# Fitting a minibinder to an NlpC/P60 protein, side chain by side chain

The surface covered by this binder combined short strands, nearby loops, a little helix and the target's N-terminus, with hydrophobic side chains lying among histidines and arginines. It belonged to an NlpC/P60 domain-containing protein from Methylosinus, and the sequence used may represent just one domain.

Target sequence: MTHWSTDYIGLPWRAGGRTRDGVDCYGLARLVYAERLGIDLPGYDESYATAEEWVELAALIDGGLAAGPWREIALDEAREYDGLLFRRGGLATHIGLFVAPGLVLHASAGRASAIQRLERVPLALAKILRHSSRP

The binder was a 74-residue miniprotein that met this surface mainly through its first helix and third strand.

Starting sequence: DEEDKEFIKLILKALDLLEEMLAKSGEEIAMAIMKFSGGEWILFVYDKEGGLRAYPFKSKEEAEKKAKEIAKQQ

Co-folded model of the target and the binder:
């Protein structure tokens, strides 16, 4: 039996996508959380490919930190399924899921989902997020 | 959990091997077939953008067939 992440590798890219027919970075996280954890992450418009749409996604995430359901996790305490929030400058622009120390599952624009070394992601790691329903 | 830890070790081994193979070959992808302790055969495909994909199979022959299919798309 293989690791849970293998079921989510090679999913095609689609802006605003959140199904196996196509995912974007947040849509991949939504799919995994729904299927593996039974957690329905908050929905938002089907597309967030522009800077304004990323600001709205970042605000959704920030709202989750302020009111729940997210809490911030230290890197040395990160574990599978935790969200990895990446930024360029002061703006969150990408999210992936923690697989193991040094490994992320994510979908980058125009590319199918894959596992990648965290150090090879060309964005700064800003926050690590755990859903409050998880211990 | 024990199988999860073993598969993560296999992923790390695949990354180490395939990064080196791709850097030396100059190709678009590198591939390796590895046996998992649970009896499955895993075809790993590593691309020059740094993404690793894994395809589990019940036999080595099935993994080899998939590898040939991917190689033909190069």

All structures and outcomes here were computed rather than measured, with each effect judged by comparing predicted interfaces. Every variant was made by mutating the best binder so far, called the parent.

## 1. Tyr46Asp

The Tyr46Asp variant's predicted engagement with the target faded. The tyrosine, on the binder's second strand, had only grazed target Arg120, and with aspartate the complex could not be placed reliably. So small a contact explained little, though a charged residue poorly suited to strands may have unsettled the binder's sheet. The starting design remained the parent.

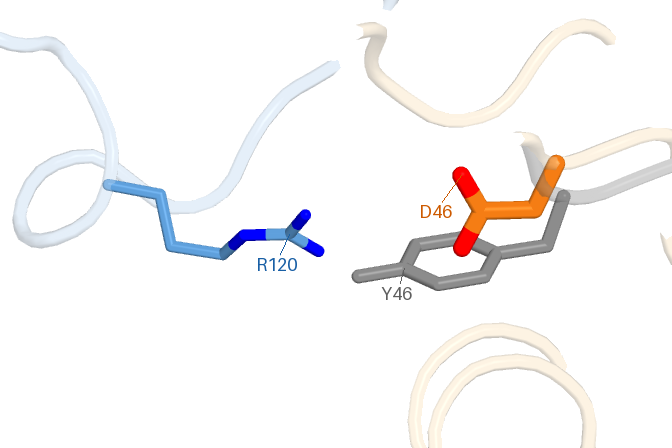
Tyr46Asp near target Arg120, with the old side chain in gray, the new one in orange and the target residue in blue. In every panel, a dashed line is a polar contact in that particular model; only those that persist from model to model count as bonds in the text.

## 2. Asp16Pro

Predicted binding after Asp16Pro was greatly reduced. Asp16, in the first helix, had formed a salt bridge with target Arg117, and the variant had no trustworthy bound arrangement. Proline lacks both the charge and the backbone NH that a helix uses for hydrogen bonding, so either loss could have contributed. The mutation was dropped.

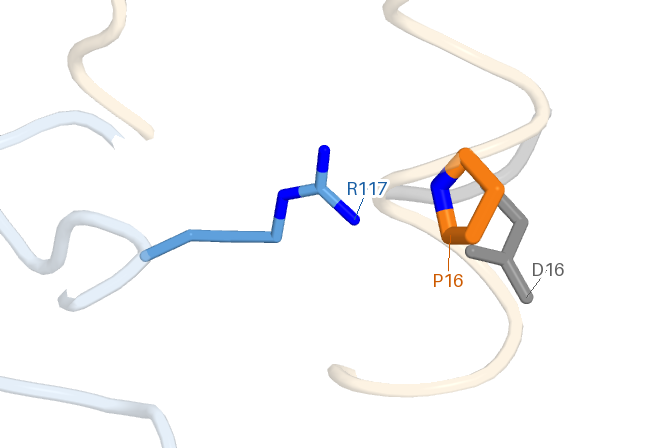
Asp16Pro beside target Arg117.

## 3. Leu12Tyr

Leu12Tyr seemed to help modelled binding. The leucine, also in the first helix, had rested against target Leu103. Tyrosine kept that contact and added a hydrogen bond to the backbone of target Pro101, although binder Glu49 lost its salt bridge with target Arg111. A ring tipped with a hydroxyl plausibly suited this spot, where a hydrophobic side chain lay beside accessible backbone. This variant became the parent.

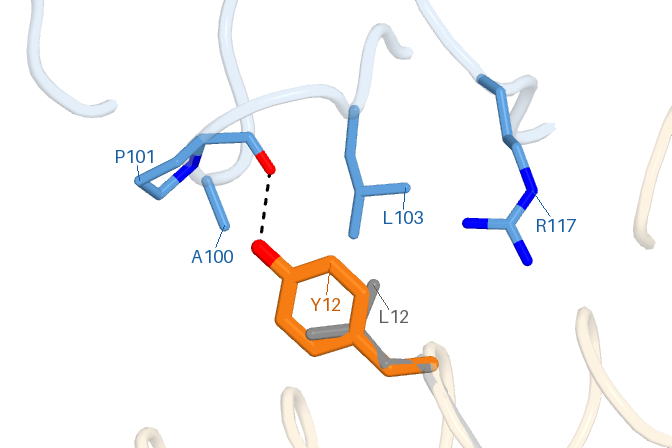
Leu12Tyr with target Ala100, Pro101, Leu103 and Arg117.

## 4. Arg53Gln and Ala54Ile

Together, Arg53Gln and Ala54Ile appeared highly beneficial to predicted binding. On the third strand, Arg53 had lain against target Ile9 and Ala114. Glutamine stayed against Ile9 and hydrogen bonded to the backbone of target Gly10 and Ser113. Next door, alanine had scarcely reached target Ile9, whereas isoleucine settled onto both Thr6 and Ile9.

Contacts also shifted elsewhere. Target Arg120 traded a hydrogen bond with binder Tyr46 for a salt bridge with binder Glu19, and a backbone hydrogen bond with target Gln116 passed from binder Glu49 to Lys48. Better polar pairing and fuller hydrophobic packing may both have helped, but neither mutation was tested alone. Both were carried forward.

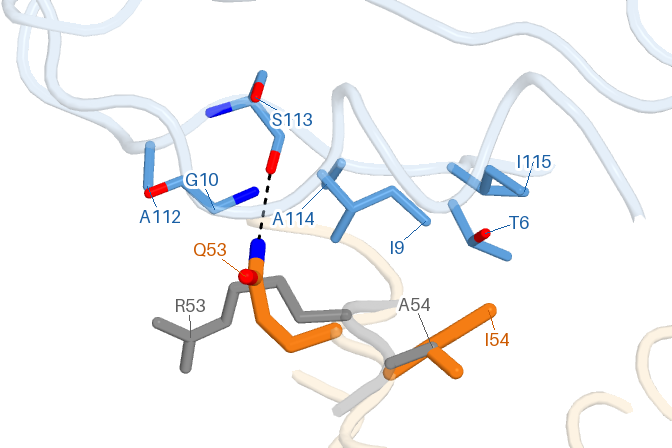
Arg53Gln and Ala54Ile among target residues including Thr6, Ile9, Gly10 and Ser113.

## 5. Glu3Asp and Glu49Pro

With Glu3Asp and Glu49Pro, the binder was expected to bind about equally well. Glu3, early in the first helix, had no consistent partner, and aspartate only brushed target Met1. In the loop before the third strand, proline replaced Glu49's salt bridge to target Arg111, present again in this parent, with simple packing. That charge pair seemed dispensable here, and neither mutation was kept.

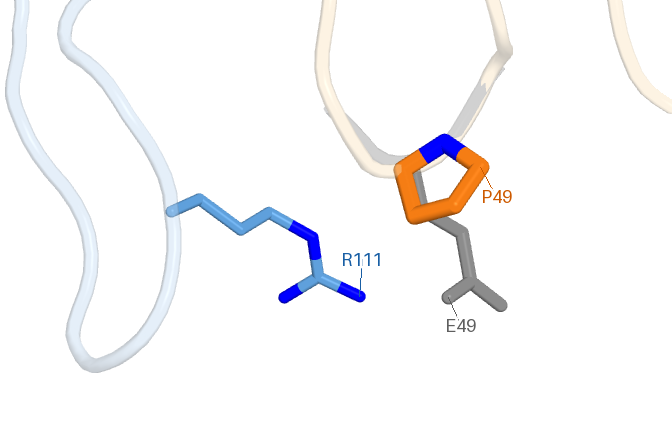
Glu49Pro beside target Arg111.

## 6. Gln53Ser

For Gln53Ser, the prediction was much weaker binding than the parent's. Serine lost the hydrogen bonds to the backbone of target Gly10 and Ser113 and kept only a trace of contact with Ile9. Both side chains are polar, but serine was probably too short to span the gap from the third strand to those target loops. Glutamine stayed.

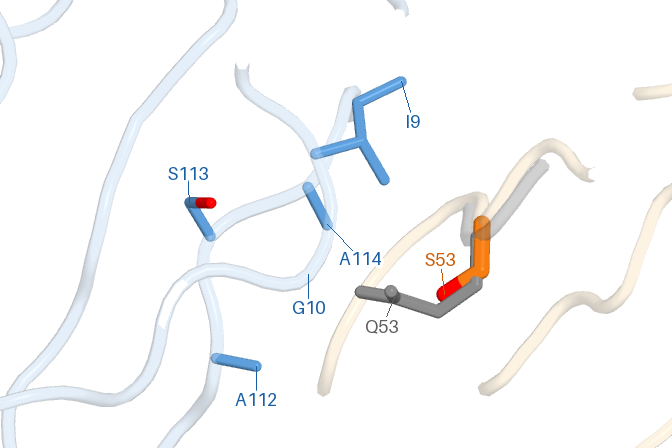
Gln53Ser with target Ile9, Gly10, Ala112, Ser113 and Ala114.

## 7. Phe36Met and Leu52Phe

With Phe36Met and Leu52Phe, modelled engagement with the target fell sharply. On the first strand, methionine gave up a faint contact with target Thr2. On the third, phenylalanine preserved both leucine's packing against target Ile115 and the hydrogen bond between their backbones, while binder Lys48 lost its bond to target Gln116.

These modest changes did not readily explain so large a drop. The bulkier ring may have fitted poorly, or methionine may have supported the fold less well. Both mutations were discarded.

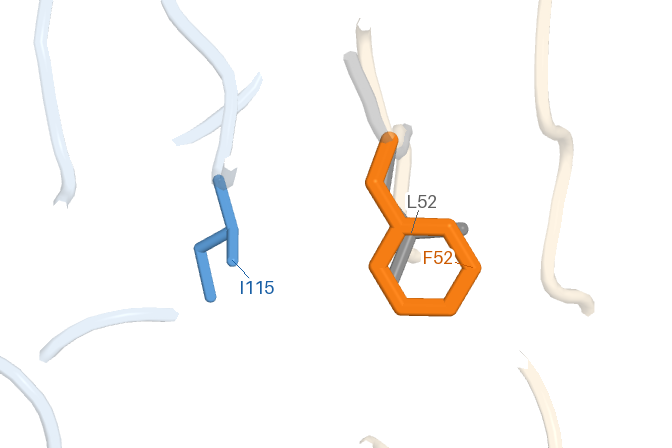
Leu52Phe beside target Ile115.

## 8. Glu3Asp

Computed binding after Glu3Asp alone was essentially unchanged. As in the earlier pairing, a glutamate with no lasting target contact became an aspartate that skimmed target Met1. Shortening an acid at the tip of the helix apparently mattered little, and the parent stood.

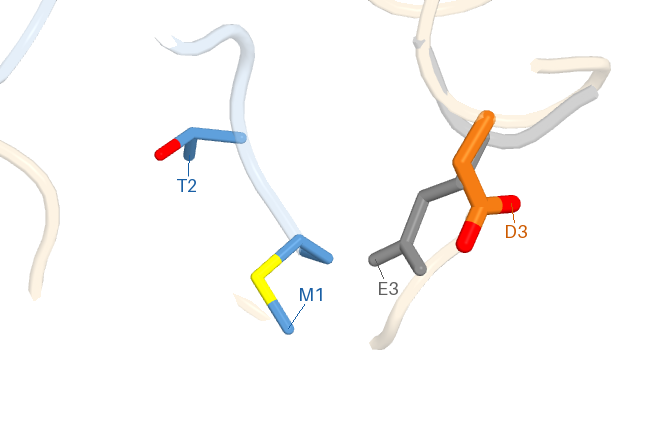
Glu3Asp near target Met1 and Thr2.

## 9. Asp16Pro

Asp16Pro, now made in the current parent, seemed to hurt predicted binding. This time the contacts could be read: the salt bridge with target Arg117 vanished, leaving proline only a glancing touch. The binder's loop also changed partners, with Glu49 losing its salt bridge to target Arg111. Lost charge and a strained helix both remained plausible causes, and Asp16 was retained.

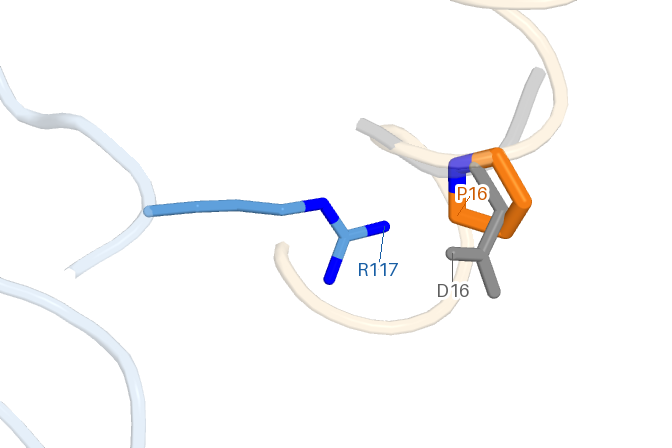
Asp16Pro and target Arg117.

## 10. Ile11His

Ile11His appeared detrimental to modelled binding. From the first helix, isoleucine had lightly touched target Leu103 and Ile115. Histidine pressed more closely on Ile115, but binder Leu52 lost its own packing there. A polar ring probably suited this hydrophobic patch poorly, since burying it costs interactions with water. The parent kept isoleucine.

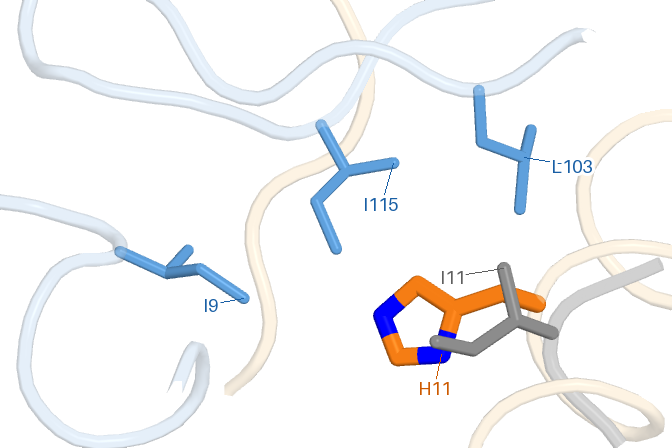
Ile11His with target Ile9, Leu103 and Ile115.

## 11. Gly51Leu

With Gly51Leu, the binder was predicted to bind better. Lacking a side chain, glycine had made only marginal contact with target Ala114, Ile115 and Gln116. Leucine reached out from the third strand to lie against target Arg111, Ala114 and Gln116. Nearby, target Arg120 gained hydrogen bonds with binder Tyr46 and the Lys48 backbone, while losing its salt bridge to binder Glu19.

Leucine likely filled unused space, and it may also have steadied a strand that glycine left flexible. This variant became the parent.

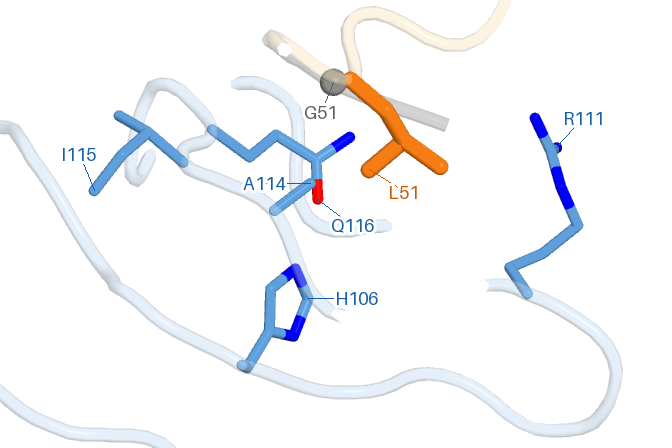
Gly51Leu among target His106, Arg111, Ala114, Ile115 and Gln116.

## 12. Glu40Arg

For Glu40Arg, predicted binding was level with the parent's. The glutamate, on the second strand, had been just within reach of target Met1 and Thr2, and arginine found no stable partner. Even a charge reversal seemed tolerable at this fringe of the interface. It was not adopted.

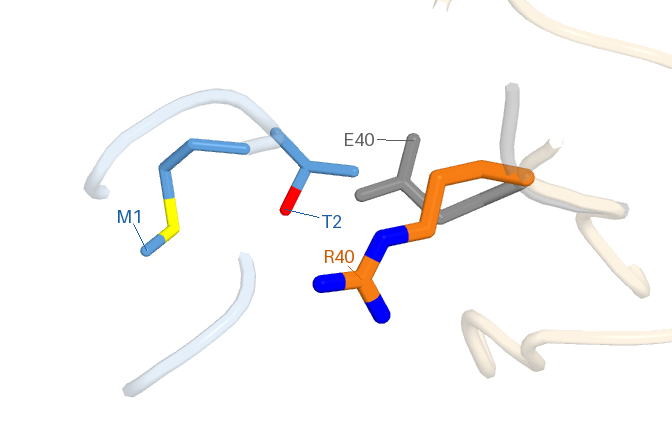
Glu40Arg near target Met1 and Thr2.

## 13. Pro56Ser

The Pro56Ser variant's computed engagement with the target held steady. Proline, further along the third strand, had leaned on target Thr2, and serine loosened that contact. The packing there was presumably worth little, and the parent was unchanged.

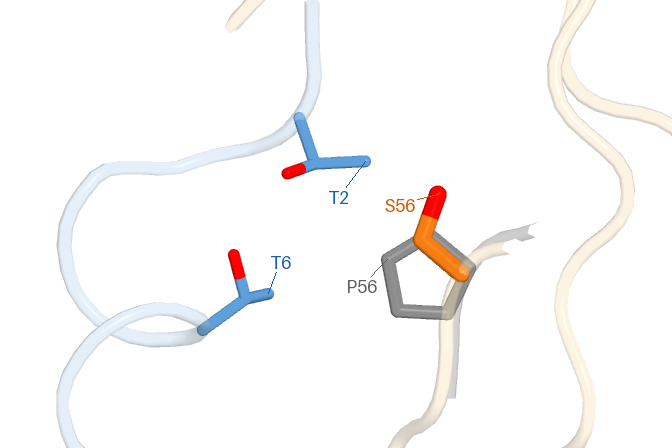
Pro56Ser with target Thr2 and Thr6.

## 14. Ile8His

Modelled binding after Ile8His was reduced. This first-helix isoleucine had nestled against target His3 and Ala100. Histidine still met Ala100 and formed hydrogen bonds with target His3, Glu80 and the Val99 backbone, while binder Glu3 lost the hold it had in this parent on target Met1. New hydrogen bonds often merely replace bonds to water, and these may not have repaid the loss of a hydrophobic side chain. Isoleucine stayed.

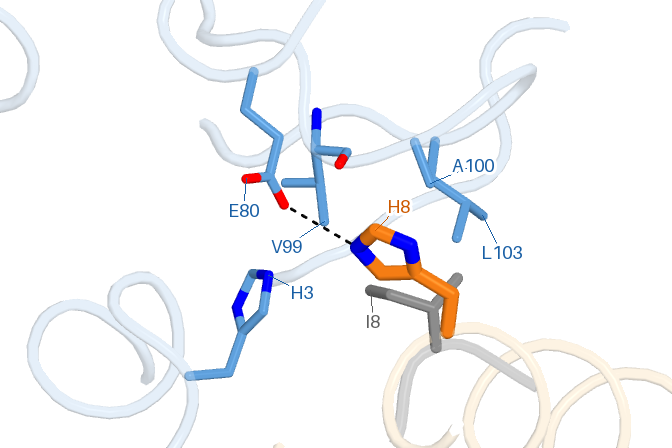
Ile8His with target His3, Glu80, Val99, Ala100 and Leu103.

## 15. Tyr46Val

Tyr46Val seemed not to matter for predicted binding. Valine gave up the hydrogen bond to target Arg120, which regained its salt bridge with binder Glu19, perhaps in compensation. Valine is hydrophobic and favors strands, so the earlier setback at this position may have reflected aspartate's arrival more than tyrosine's loss, although the parents differed. Tyrosine was kept.

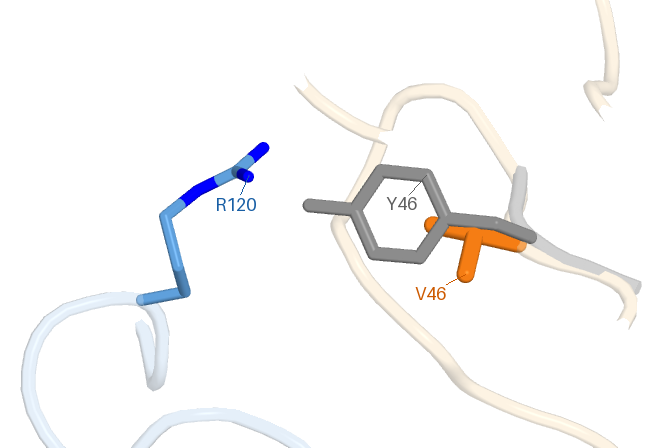
Tyr46Val near target Arg120.

## 16. Glu49Asp and Pro56Lys

With Glu49Asp and Pro56Lys, the binder was expected to bind about as well as before. Aspartate preserved the loop's salt bridge with target Arg111 and its backbone hydrogen bond to target Gln116. Where proline had simply rested on target Thr2, lysine hydrogen bonded to target Thr2 and Thr6 and formed a salt bridge with target Asp7. The cost of pinning down a flexible, well-hydrated side chain may have offset those additions. Neither mutation went forward.

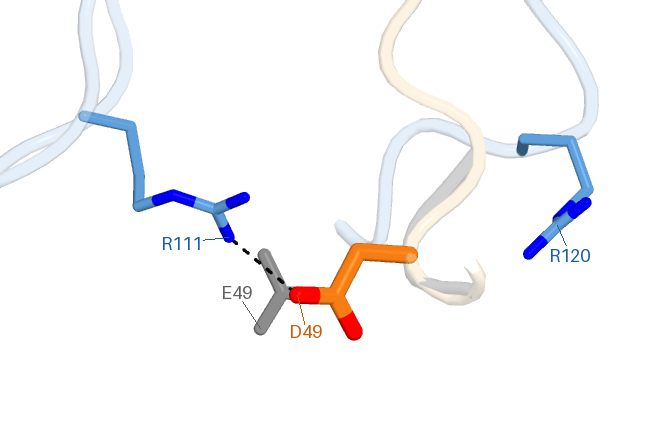
Glu49Asp with target Arg111 and Arg120.

## 17. Glu49Asp

On its own, Glu49Asp was also predicted to leave binding about the same. The shorter acid made the same links to target Arg111 and Gln116, probably because the loop could adjust. This suggested that the previous pair had not concealed a gain cancelled by a loss. The parent stood.

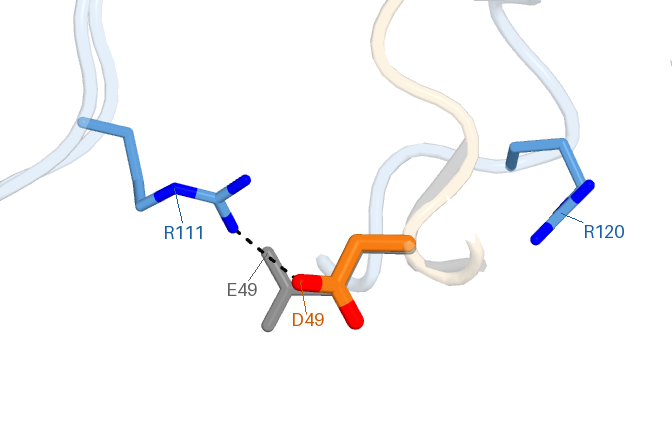
Glu49Asp near target Arg111 and Arg120.

## 18. Ser37Val

For Ser37Val, the prediction was weaker binding than the parent's. Neither residue at this binder loop position made sustained contact with the target, though binder Glu3 lost its hydrogen bond to the backbone of target Met1. The contacts offered no clear explanation, but a branched valine may have suited the loop's shape poorly. Serine was retained.

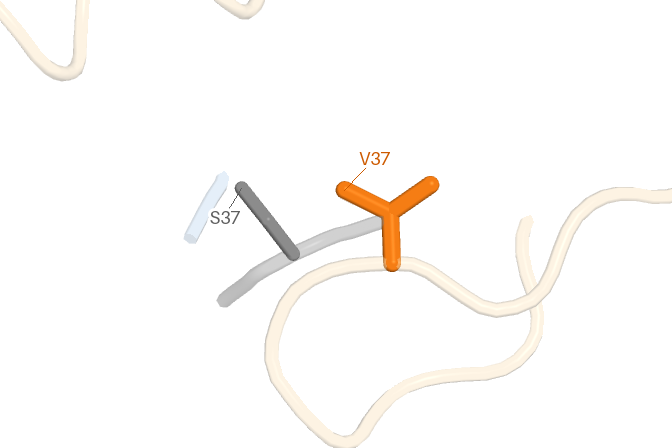
Ser37Val, with the old binder laid onto the new pose and no target residue close enough to draw.

## The final design

The best design was the parent established by variant 11, carrying Leu12Tyr, Gly51Leu, Arg53Gln and Ala54Ile. Its predicted binding was far better than the starting design's, and its interface was modelled with confidence.

Final sequence: DEEDKEFIKLIYKALDLLEEMLAKSGEEIAMAIMKFSGGEWILFVYDKEGLLQIYPFKSKEEAEKKAKEIAKQQ

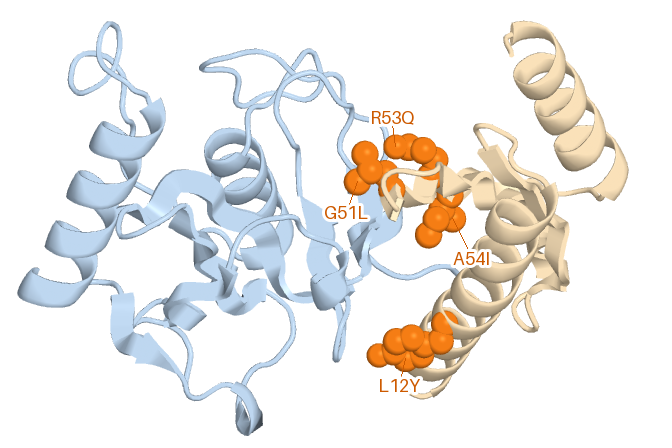
The whole final complex, with the target in pale blue, the binder in pale orange and the side chains that differ from the start as orange spheres.

## What this target wants from a binder

The predictions favored a third strand that paired with the backbone of target Ile115 through binder Leu52 and filled the space around it. That meant leucine at binder position 51 against target Ala114 and its neighbors, and a polar side chain at 53 long enough to reach the backbone of target Gly10 and Ser113. Isoleucine at 54 covered target Thr6 and Ile9, though its separate contribution was never established.

Along the binder's first helix, the predictions favored hydrophobic residues at 8 and 11, a tyrosine at 12 joining target Leu103 to the Pro101 backbone, and aspartate over proline at 16, facing target Arg117. Binder positions 3, 40, 49 and 56 tolerated the replacements tried, with no gain even from added polar contacts at 56.

The changes to avoid, by the same predictions, were proline within that helix, histidine at 8 or 11, a short serine at 53, aspartate at 46, valine at 37, and Phe36Met combined with Leu52Phe.